Researcher: The target is a TfoX N-terminal domain-containing protein from Cellulomonas, possibly just one domain of it. The site is a mostly helical surface with adjoining loops, and the binder is a 120-residue nanobody.

Target sequence: MSDRSTHAAAEERLDRVAAGFADVPGVTLPSAGPRHFGTATLRVQGRIAAFTPGEHLVVKLPSDRVAELVTAGTGRPFPSGRPPMREWVEIVSDDVDAWHAYVAEALAYVGG

Starting nanobody: DVQLVESGGGLVQAGGSLRLSCAASGFTFSTAFMYWGRQAPGKGREWVSFISDKGNLKAYASSVKGRFTISRDNAKNTLYLQMNNLKPEDTALYYCAKTNSPDSGSPFSWGQGTQVTVSS

Here is the predicted structure of the unmutated complex.
């Protein structure tokens, strides 16, 4: 099975999760907005909150929250190369409930 | 011990209203993101509404938008769901949830639920 099929599954999962936030003021769904280097993005107030550059969710969160997730092994530094960006974290889990929670948190952070 | 206790469910005629409450203890409520979910008989669990820790960001499933209002009272450690213009398809077990710490084996802690039954 190619990486394209797992990337497509991740994009579909983000689309499903993001649809639950469609009525949040200022939200632009991944299907409706501009792409970022070929990847659809979830945005609020024009700023990127979440996207799926590979098979995993990447979200924008406060730096101390990112550090907490990385320390716990729940998140990984993003990008994987050095240096990592302090407010971006790749989520290890592909659980749709987990994605819903992190997307909600990212929208609250970026949109607030 | 995280405890989430829902109340306010019951039997109501279509077009009616109910207000659900979720009493929370065992964690810092004012910093937690809170959710309402529901599960209808024979169906999977679906999320219904979300509210951020400060209450300044709210979201609703398309099926309930305009009819349901989520709110919270951080001084009382209580989450609410006002449900208006209820329909038979709203019949479900309604439960509140909060996200767990990263060290937990589960992404959410759930309450036991309160039954809402909407008759035609």

Modeller: All the structures and binding outcomes here are computed, not measured. Numbering runs sequentially along each chain and follows no antibody scheme. Each variant is compared with the baseline, the best design so far.

Researcher: The first variant pairs p.Tyr35Val in CDR1 with p.Phe50Tyr in CDR2. Tyr35 rests against target His100, and Phe50 against target Phe21 and Ala104. Should this pair be avoided?

Modeller: Yes, predicted binding drops, and the nanobody has no reliable placement. Valine may be too short to reach His100, or the added hydroxyl may suit the nonpolar patch poorly, but the effects cannot be separated.

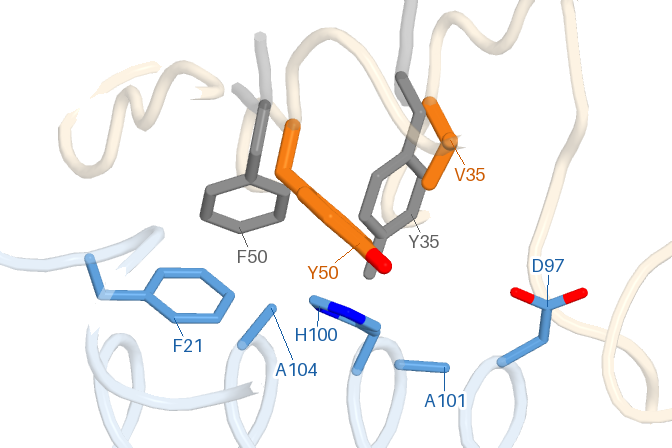
Binder p.Tyr35Val and p.Phe50Tyr near target Phe21, His100 and Ala104, with old side chains gray, new ones orange and target residues blue. Dashes in these pictures mark polar contacts in a single prediction; only those that persist from model to model count as bonds in the text.

Researcher: Ser101 in CDR3 has no steady contact with the target. Should I prioritize p.Ser101Asp when choosing which binders to make?

Modeller: No, on this baseline predicted binding falls. No dependable binding mode emerges, so the contacts offer no explanation.

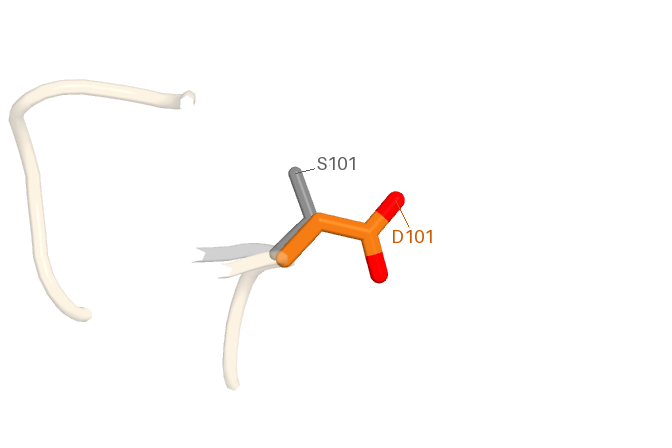
Binder p.Ser101Asp, with no target residue close enough to draw.

Researcher: Characterise the effect of p.Tyr35Phe, at the binder residue lying against target His100.

Modeller: Unfavourable: modelled binding suffers, and the docking becomes uncertain. Phenylalanine keeps the ring and lacks only the hydroxyl, which suggests that this polar group matters.

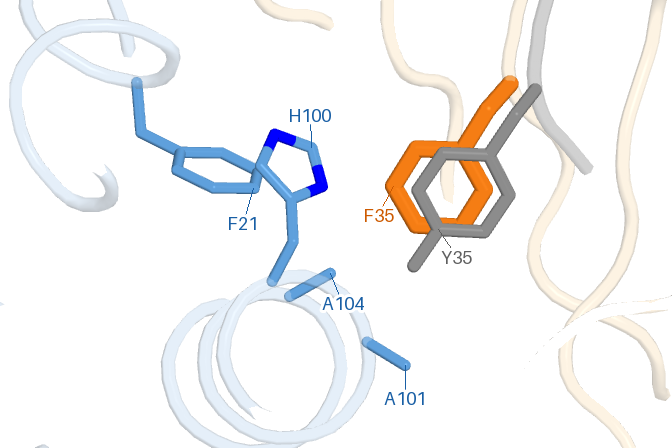
Binder p.Tyr35Phe beside target Phe21, His100, Ala101 and Ala104.

Researcher: Phe33 in CDR1 covers target Ala104, Glu105 and Ala108. What's the binding outcome of p.Phe33Asn?

Modeller: A predicted reduction, with no trustworthy arrangement of the complex. The small alanines probably leave a shallow surface on the helix that a ring covers better than a short polar amide.

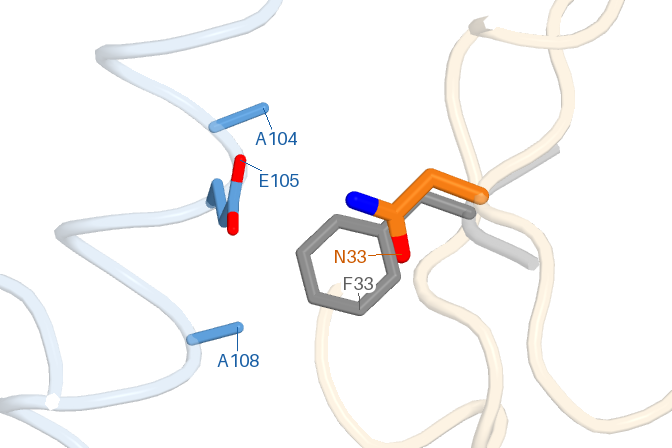
Binder p.Phe33Asn facing target Ala104, Glu105 and Ala108.

Researcher: Should p.Phe33Ile be avoided? It replaces the same ring over target Ala104, Glu105 and Ala108 with a nonpolar side chain.

Modeller: Yes, binding is expected to drop, and the nanobody's position is again unclear. Hydrophobicity alone seems insufficient, perhaps because branched isoleucine lacks the ring's broad face.

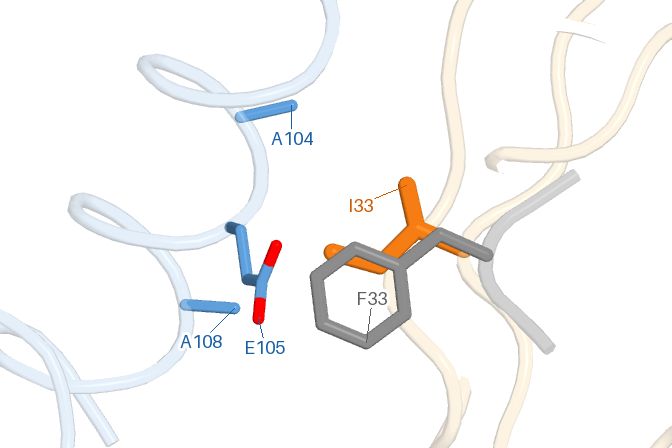
Binder p.Phe33Ile beside target Ala104, Glu105 and Ala108.

Researcher: Ala59 in CDR2 sits against target Phe21. Does p.Ala59Met deserve priority?

Modeller: No, deprioritize it; computed binding falls. There is no firm placement to read contacts from, but methionine may need more room than this spot offers.

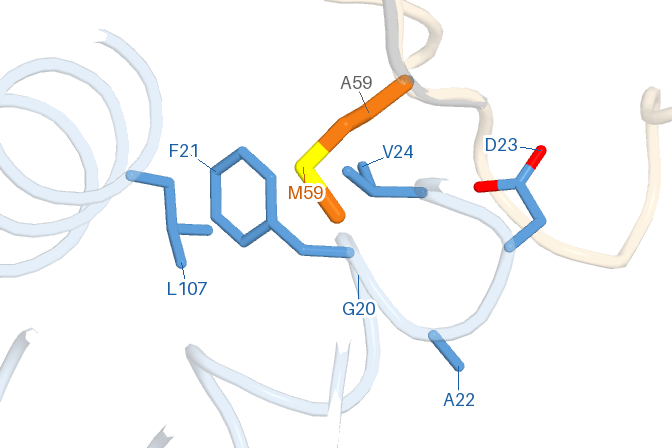
Binder p.Ala59Met, overlaid on the earlier design's pose, near target Gly20, Phe21, Asp23 and Val24.

Researcher: How would you characterise p.Ala59His, at that same contact with target Phe21?

Modeller: Strongly unfavourable: predicted binding suffers badly, and no convincing complex forms. A rigid, polar ring is probably even harder to accommodate. Both substitutions point to a preference for a small residue here.

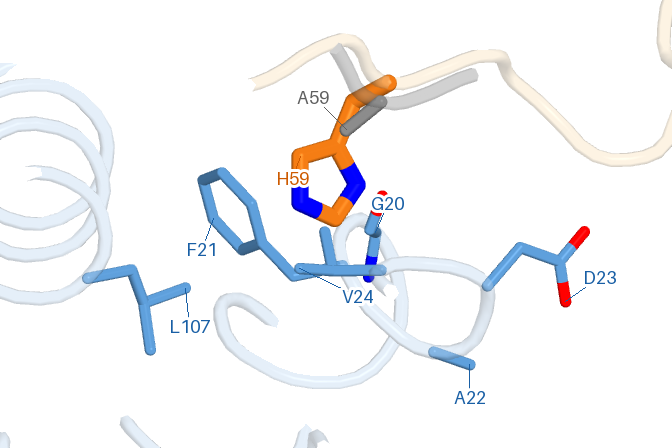
Binder p.Ala59His near target Gly20, Phe21, Asp23 and Val24.

Researcher: Binder Phe50 touches target Phe21 and Ala104. What's the outcome of p.Phe50Met?

Modeller: A predicted improvement, so this becomes the baseline. Met50 keeps the Phe21 contact but not the one with Ala104. Binder Lys65 gains a salt bridge to target Asp23, while binder Tyr60 loses its backbone hydrogen bond to that aspartate and binder Thr99 leaves target Ala101. Flexible methionine may let the surfaces settle together differently while keeping the patch nonpolar.

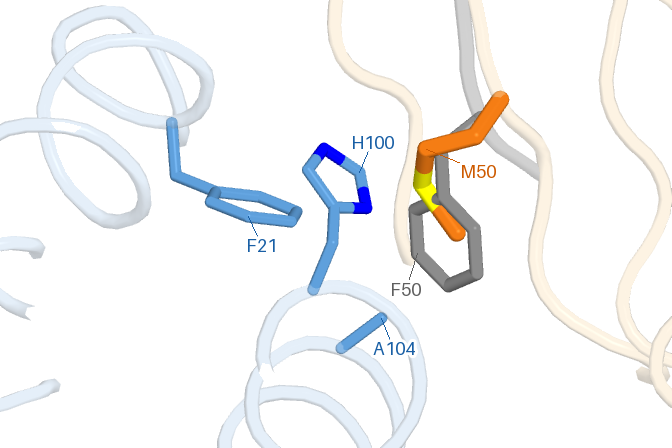
Binder p.Phe50Met beside target Phe21, His100 and Ala104.

Researcher: With Met50 in place, binder Phe33 still covers target Ala104, Glu105 and Ala108. Should p.Phe33Arg be avoided?

Modeller: Yes, predicted binding drops sharply, leaving no credible docking. Arginine could in principle pair with Glu105, but a charged, flexible chain is probably poor cover for the alanines.

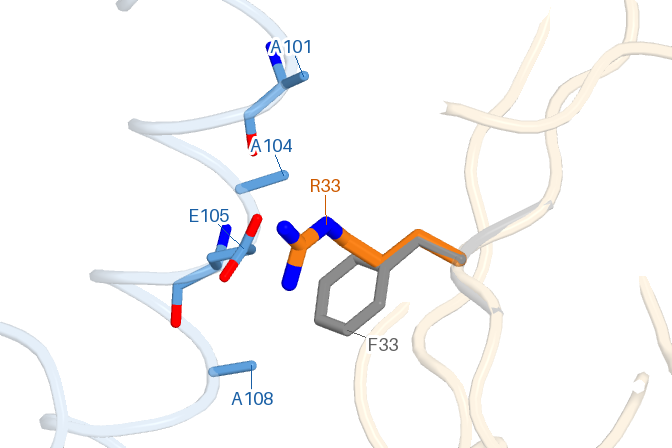
Binder p.Phe33Arg, overlaid on the earlier design's pose, near target Ala101, Ala104, Glu105 and Ala108.

Researcher: Should I prioritize p.Phe33Ile on the Met50 baseline, where the ring has those same contacts?

Modeller: No, computed binding falls steeply, and the placement is unreliable. Isoleucine loses in both backgrounds, which strengthens the case for an aromatic ring.

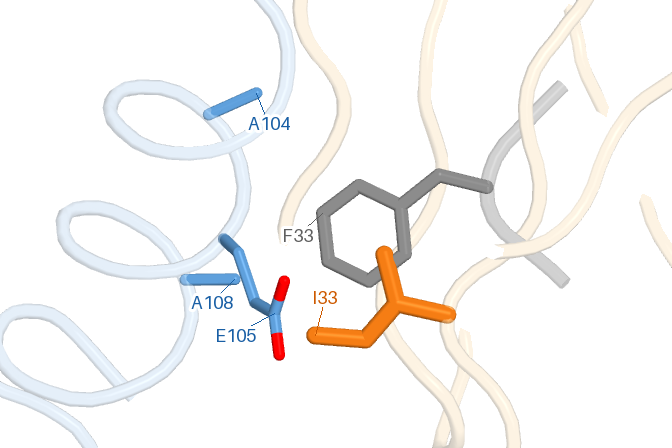
Binder p.Phe33Ile facing target Ala104, Glu105 and Ala108.

Researcher: Binder Tyr35 now hydrogen-bonds to target His100 as well as lying against it, and Lys58 in CDR2 only grazes target Val24. Characterise p.Tyr35Gln together with p.Lys58Ile.

Modeller: Unfavourable: modelled binding suffers. Gln35 merely brushes target Asp97, His100 and Ala101, and Ile58 stays marginal at Val24. The nanobody shifts, bringing its Met50 onto target Ala104 and its Phe108 onto target Ala98. Its Lys65 loses packing with target Asp23, and its Pro102 with target Glu68 and Leu69. Losing tyrosine's hold on His100 is a plausible cause, though neither substitution is isolated.

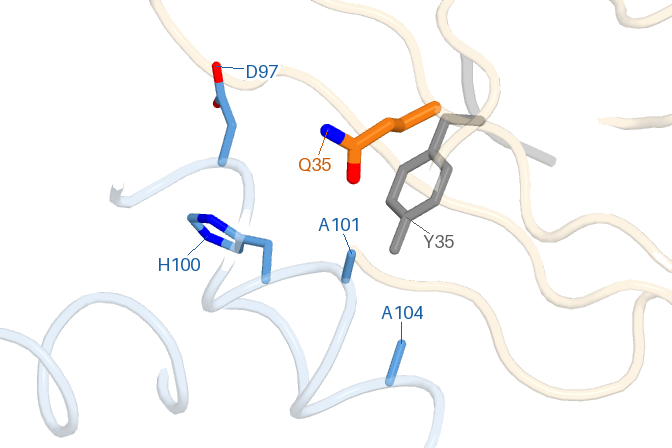
Binder p.Tyr35Gln near target Asp97, His100, Ala101 and Ala104.

Researcher: Ser52 in CDR2 hardly reaches target Ala108, while Pro102 in CDR3 lies against target Glu68, Leu69 and Thr74. What's the outcome of p.Ser52Ile with p.Pro102Val?

Modeller: A reduction in predicted binding. Ile52 meets Ala108, but binder Leu57 loses it. Val102 touches target Glu68 and Ala72, giving up Leu69 and Thr74. Binder Met50 gains target Ala104, and backbone hydrogen bonds link binder Tyr60 to target Gly20 and binder Ser101 to target Arg65. These gains may not repay the disturbed leucine packing or the loss of proline's rigidity; either substitution could be responsible.

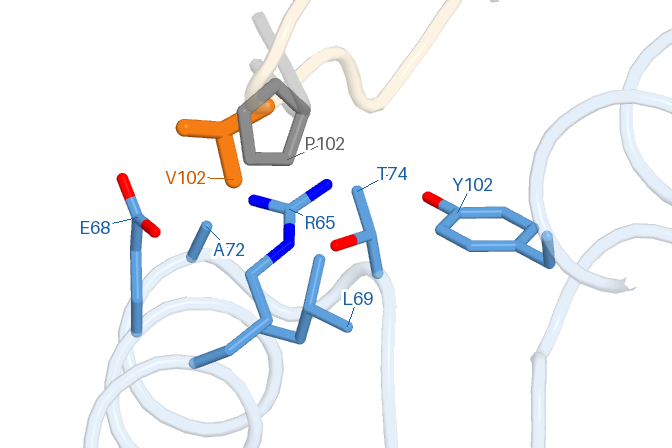
Binder p.Pro102Val near target Arg65, Glu68, Leu69, Ala72 and Thr74.

Researcher: Leu57 in CDR2 nestles among target Val24, Leu107 and Ala108. Should p.Leu57Trp be avoided?

Modeller: Yes, binding is predicted to drop greatly, with no well-defined complex. Tryptophan is probably too bulky for this nonpolar hollow between loop and helix.

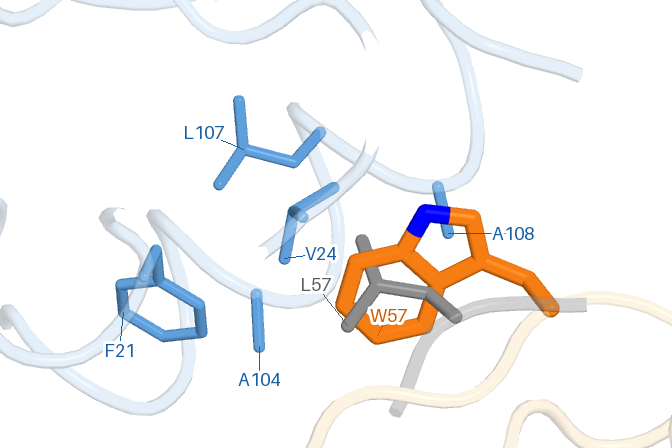
Binder p.Leu57Trp among target Val24, Leu107 and Ala108.

Researcher: Should I prioritize p.Tyr35Lys, which replaces the binder ring that contacts and hydrogen-bonds to target His100?

Modeller: No, expected binding falls. Lys35 forms a salt bridge with target Asp97, and the nanobody moves. Binder Met50 trades target Phe21 for His100, binder Tyr60 gains a backbone hydrogen bond with target Gly20, and binder Pro107 loses target Asp97 and Ala98. The new charge pair apparently cannot replace what tyrosine provides.

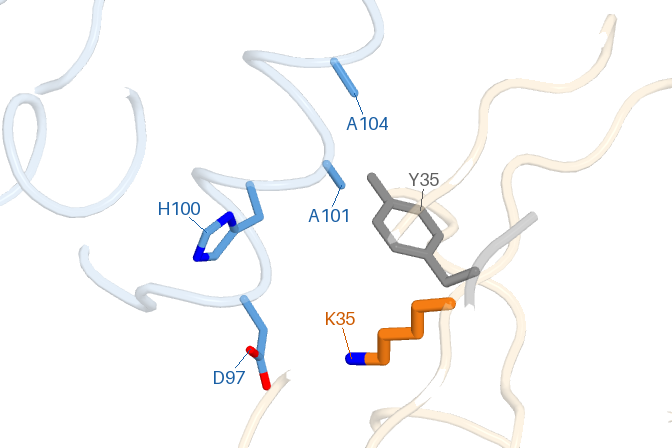
Binder p.Tyr35Lys near target Asp97, His100, Ala101 and Ala104.

Researcher: Characterise p.Leu57Val, at the binder's contact with target Val24, Leu107 and Ala108.

Modeller: Very unfavourable: computed binding suffers heavily, and the docking is unresolved. Valine is shorter and branches nearer the backbone, so it probably cannot fill the space leucine occupies.

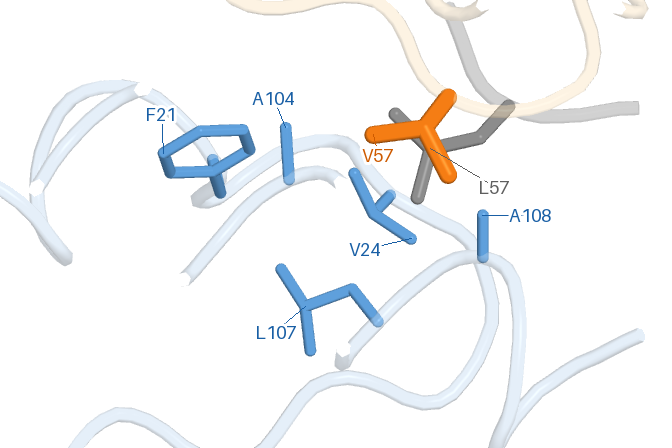
Binder p.Leu57Val among target Val24, Leu107 and Ala108.

Researcher: Phe108 in CDR3 leans on target Asp97. What's the binding outcome of p.Phe108Tyr?

Modeller: A large predicted reduction, without a dependable placement. The added hydroxyl may crowd its neighbours or be buried without a partner, but no contacts are available to settle this.

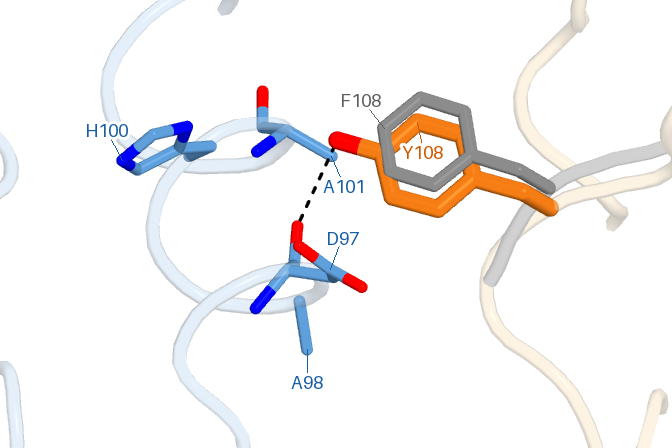
Binder p.Phe108Tyr beside target Asp97, Ala98, His100 and Ala101.

Researcher: Should p.Leu57Pro be avoided? Again, the binder's leucine touches target Val24, Leu107 and Ala108.

Modeller: Yes, modelled binding drops severely, and no clear binding mode remains. Proline lacks leucine's reach and may also distort the CDR2 backbone.

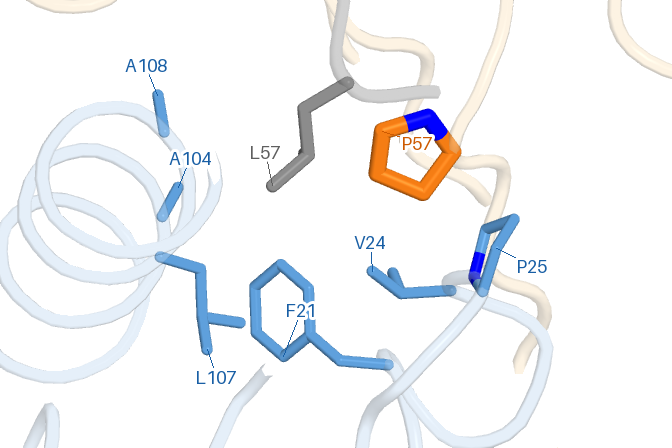
Binder p.Leu57Pro near target Val24, Pro25, Leu107 and Ala108.

Researcher: Asp103 in CDR3 makes no lasting contact with the target. Should I prioritize p.Asp103Pro?

Modeller: Yes, predicted binding rises, and Pro103 joins Met50 in the baseline. The proline has no steady target contact either, and binder Pro102 loses target Thr74, so contacts do not explain the gain. Proline might stiffen the loop, or removing a negative charge might help near an acidic surface.

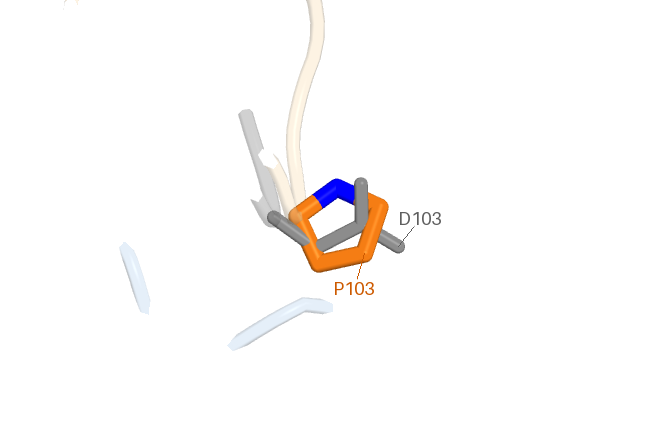
Binder p.Asp103Pro, with no target residue near enough to show.

Researcher: In CDR3, Asn100 has no stable target contact, and Ser101 now just skims target Arg65 and Glu68. Characterise p.Asn100Thr combined with p.Ser101Asp.

Modeller: Favourable: predicted binding improves, and both are kept. Thr100 only brushes target Tyr102. Asp101 forms a salt bridge with target Arg65, a hydrogen bond to target Tyr102 and a backbone hydrogen bond to target Thr74. It also fits against target Leu69 and Thr74, although the like charges of target Glu68 and Glu105 are close.

Elsewhere, binder Trp47, Met50 and Pro107 gain packing with target Gly20, Ala104 and Ala101, respectively. Trp47 loses a hydrogen bond to target Asp97, and binder Phe108 leaves target Ala101. The aspartate looks important, yet alone it lowered predicted binding in the starting design. It may need binder Thr100, Pro103 or Met50 to position it, so neither substitution gets sole credit.

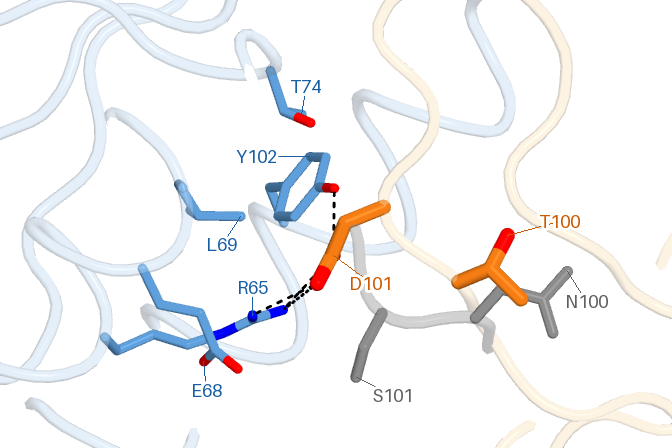
Binder p.Asn100Thr and p.Ser101Asp near target Arg65, Glu68, Leu69, Thr74 and Tyr102.

Researcher: Which design is best overall?

Modeller: The one carrying p.Phe50Met, p.Asn100Thr, p.Ser101Asp and p.Asp103Pro. Its predicted binding is far better than the starting design's, and its interface is modelled with confidence.

Its sequence is: DVQLVESGGGLVQAGGSLRLSCAASGFTFSTAFMYWGRQAPGKGREWVSMISDKGNLKAYASSVKGRFTISRDNAKNTLYLQMNNLKPEDTALYYCAKTTDPPSGSPFSWGQGTQVTVSS

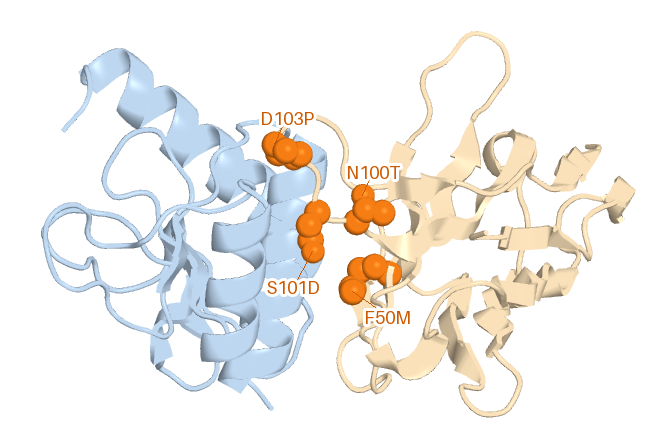
The whole final complex, with the target pale blue, the binder pale orange and side chains that differ from the start as orange spheres.

Researcher: What does this target want from a binder?

Modeller: The predictions favor closely fitted nonpolar cover for the target's alanine-rich helix and the neighbouring Phe21 and Val24. On the binder, that means a flat aromatic ring at 33, flexible methionine at 50, leucine's particular shape at 57 and a small residue at 59. Binder Tyr35 supplies both ring and hydroxyl for target His100, which binder Trp47 also contacts, while binder Pro107 and Phe108 cover the area around target Asp97.

They also favor charge pairs flanking that core: binder Lys65 with target Asp23, and binder Asp101 with target Arg65, the latter in a CDR3 that also carries Thr100 and Pro103. They argue against removing the binder's ring at 33, swapping out Tyr35 even for a salt bridge, resizing Leu57, enlarging Ala59 or adding a hydroxyl to Phe108.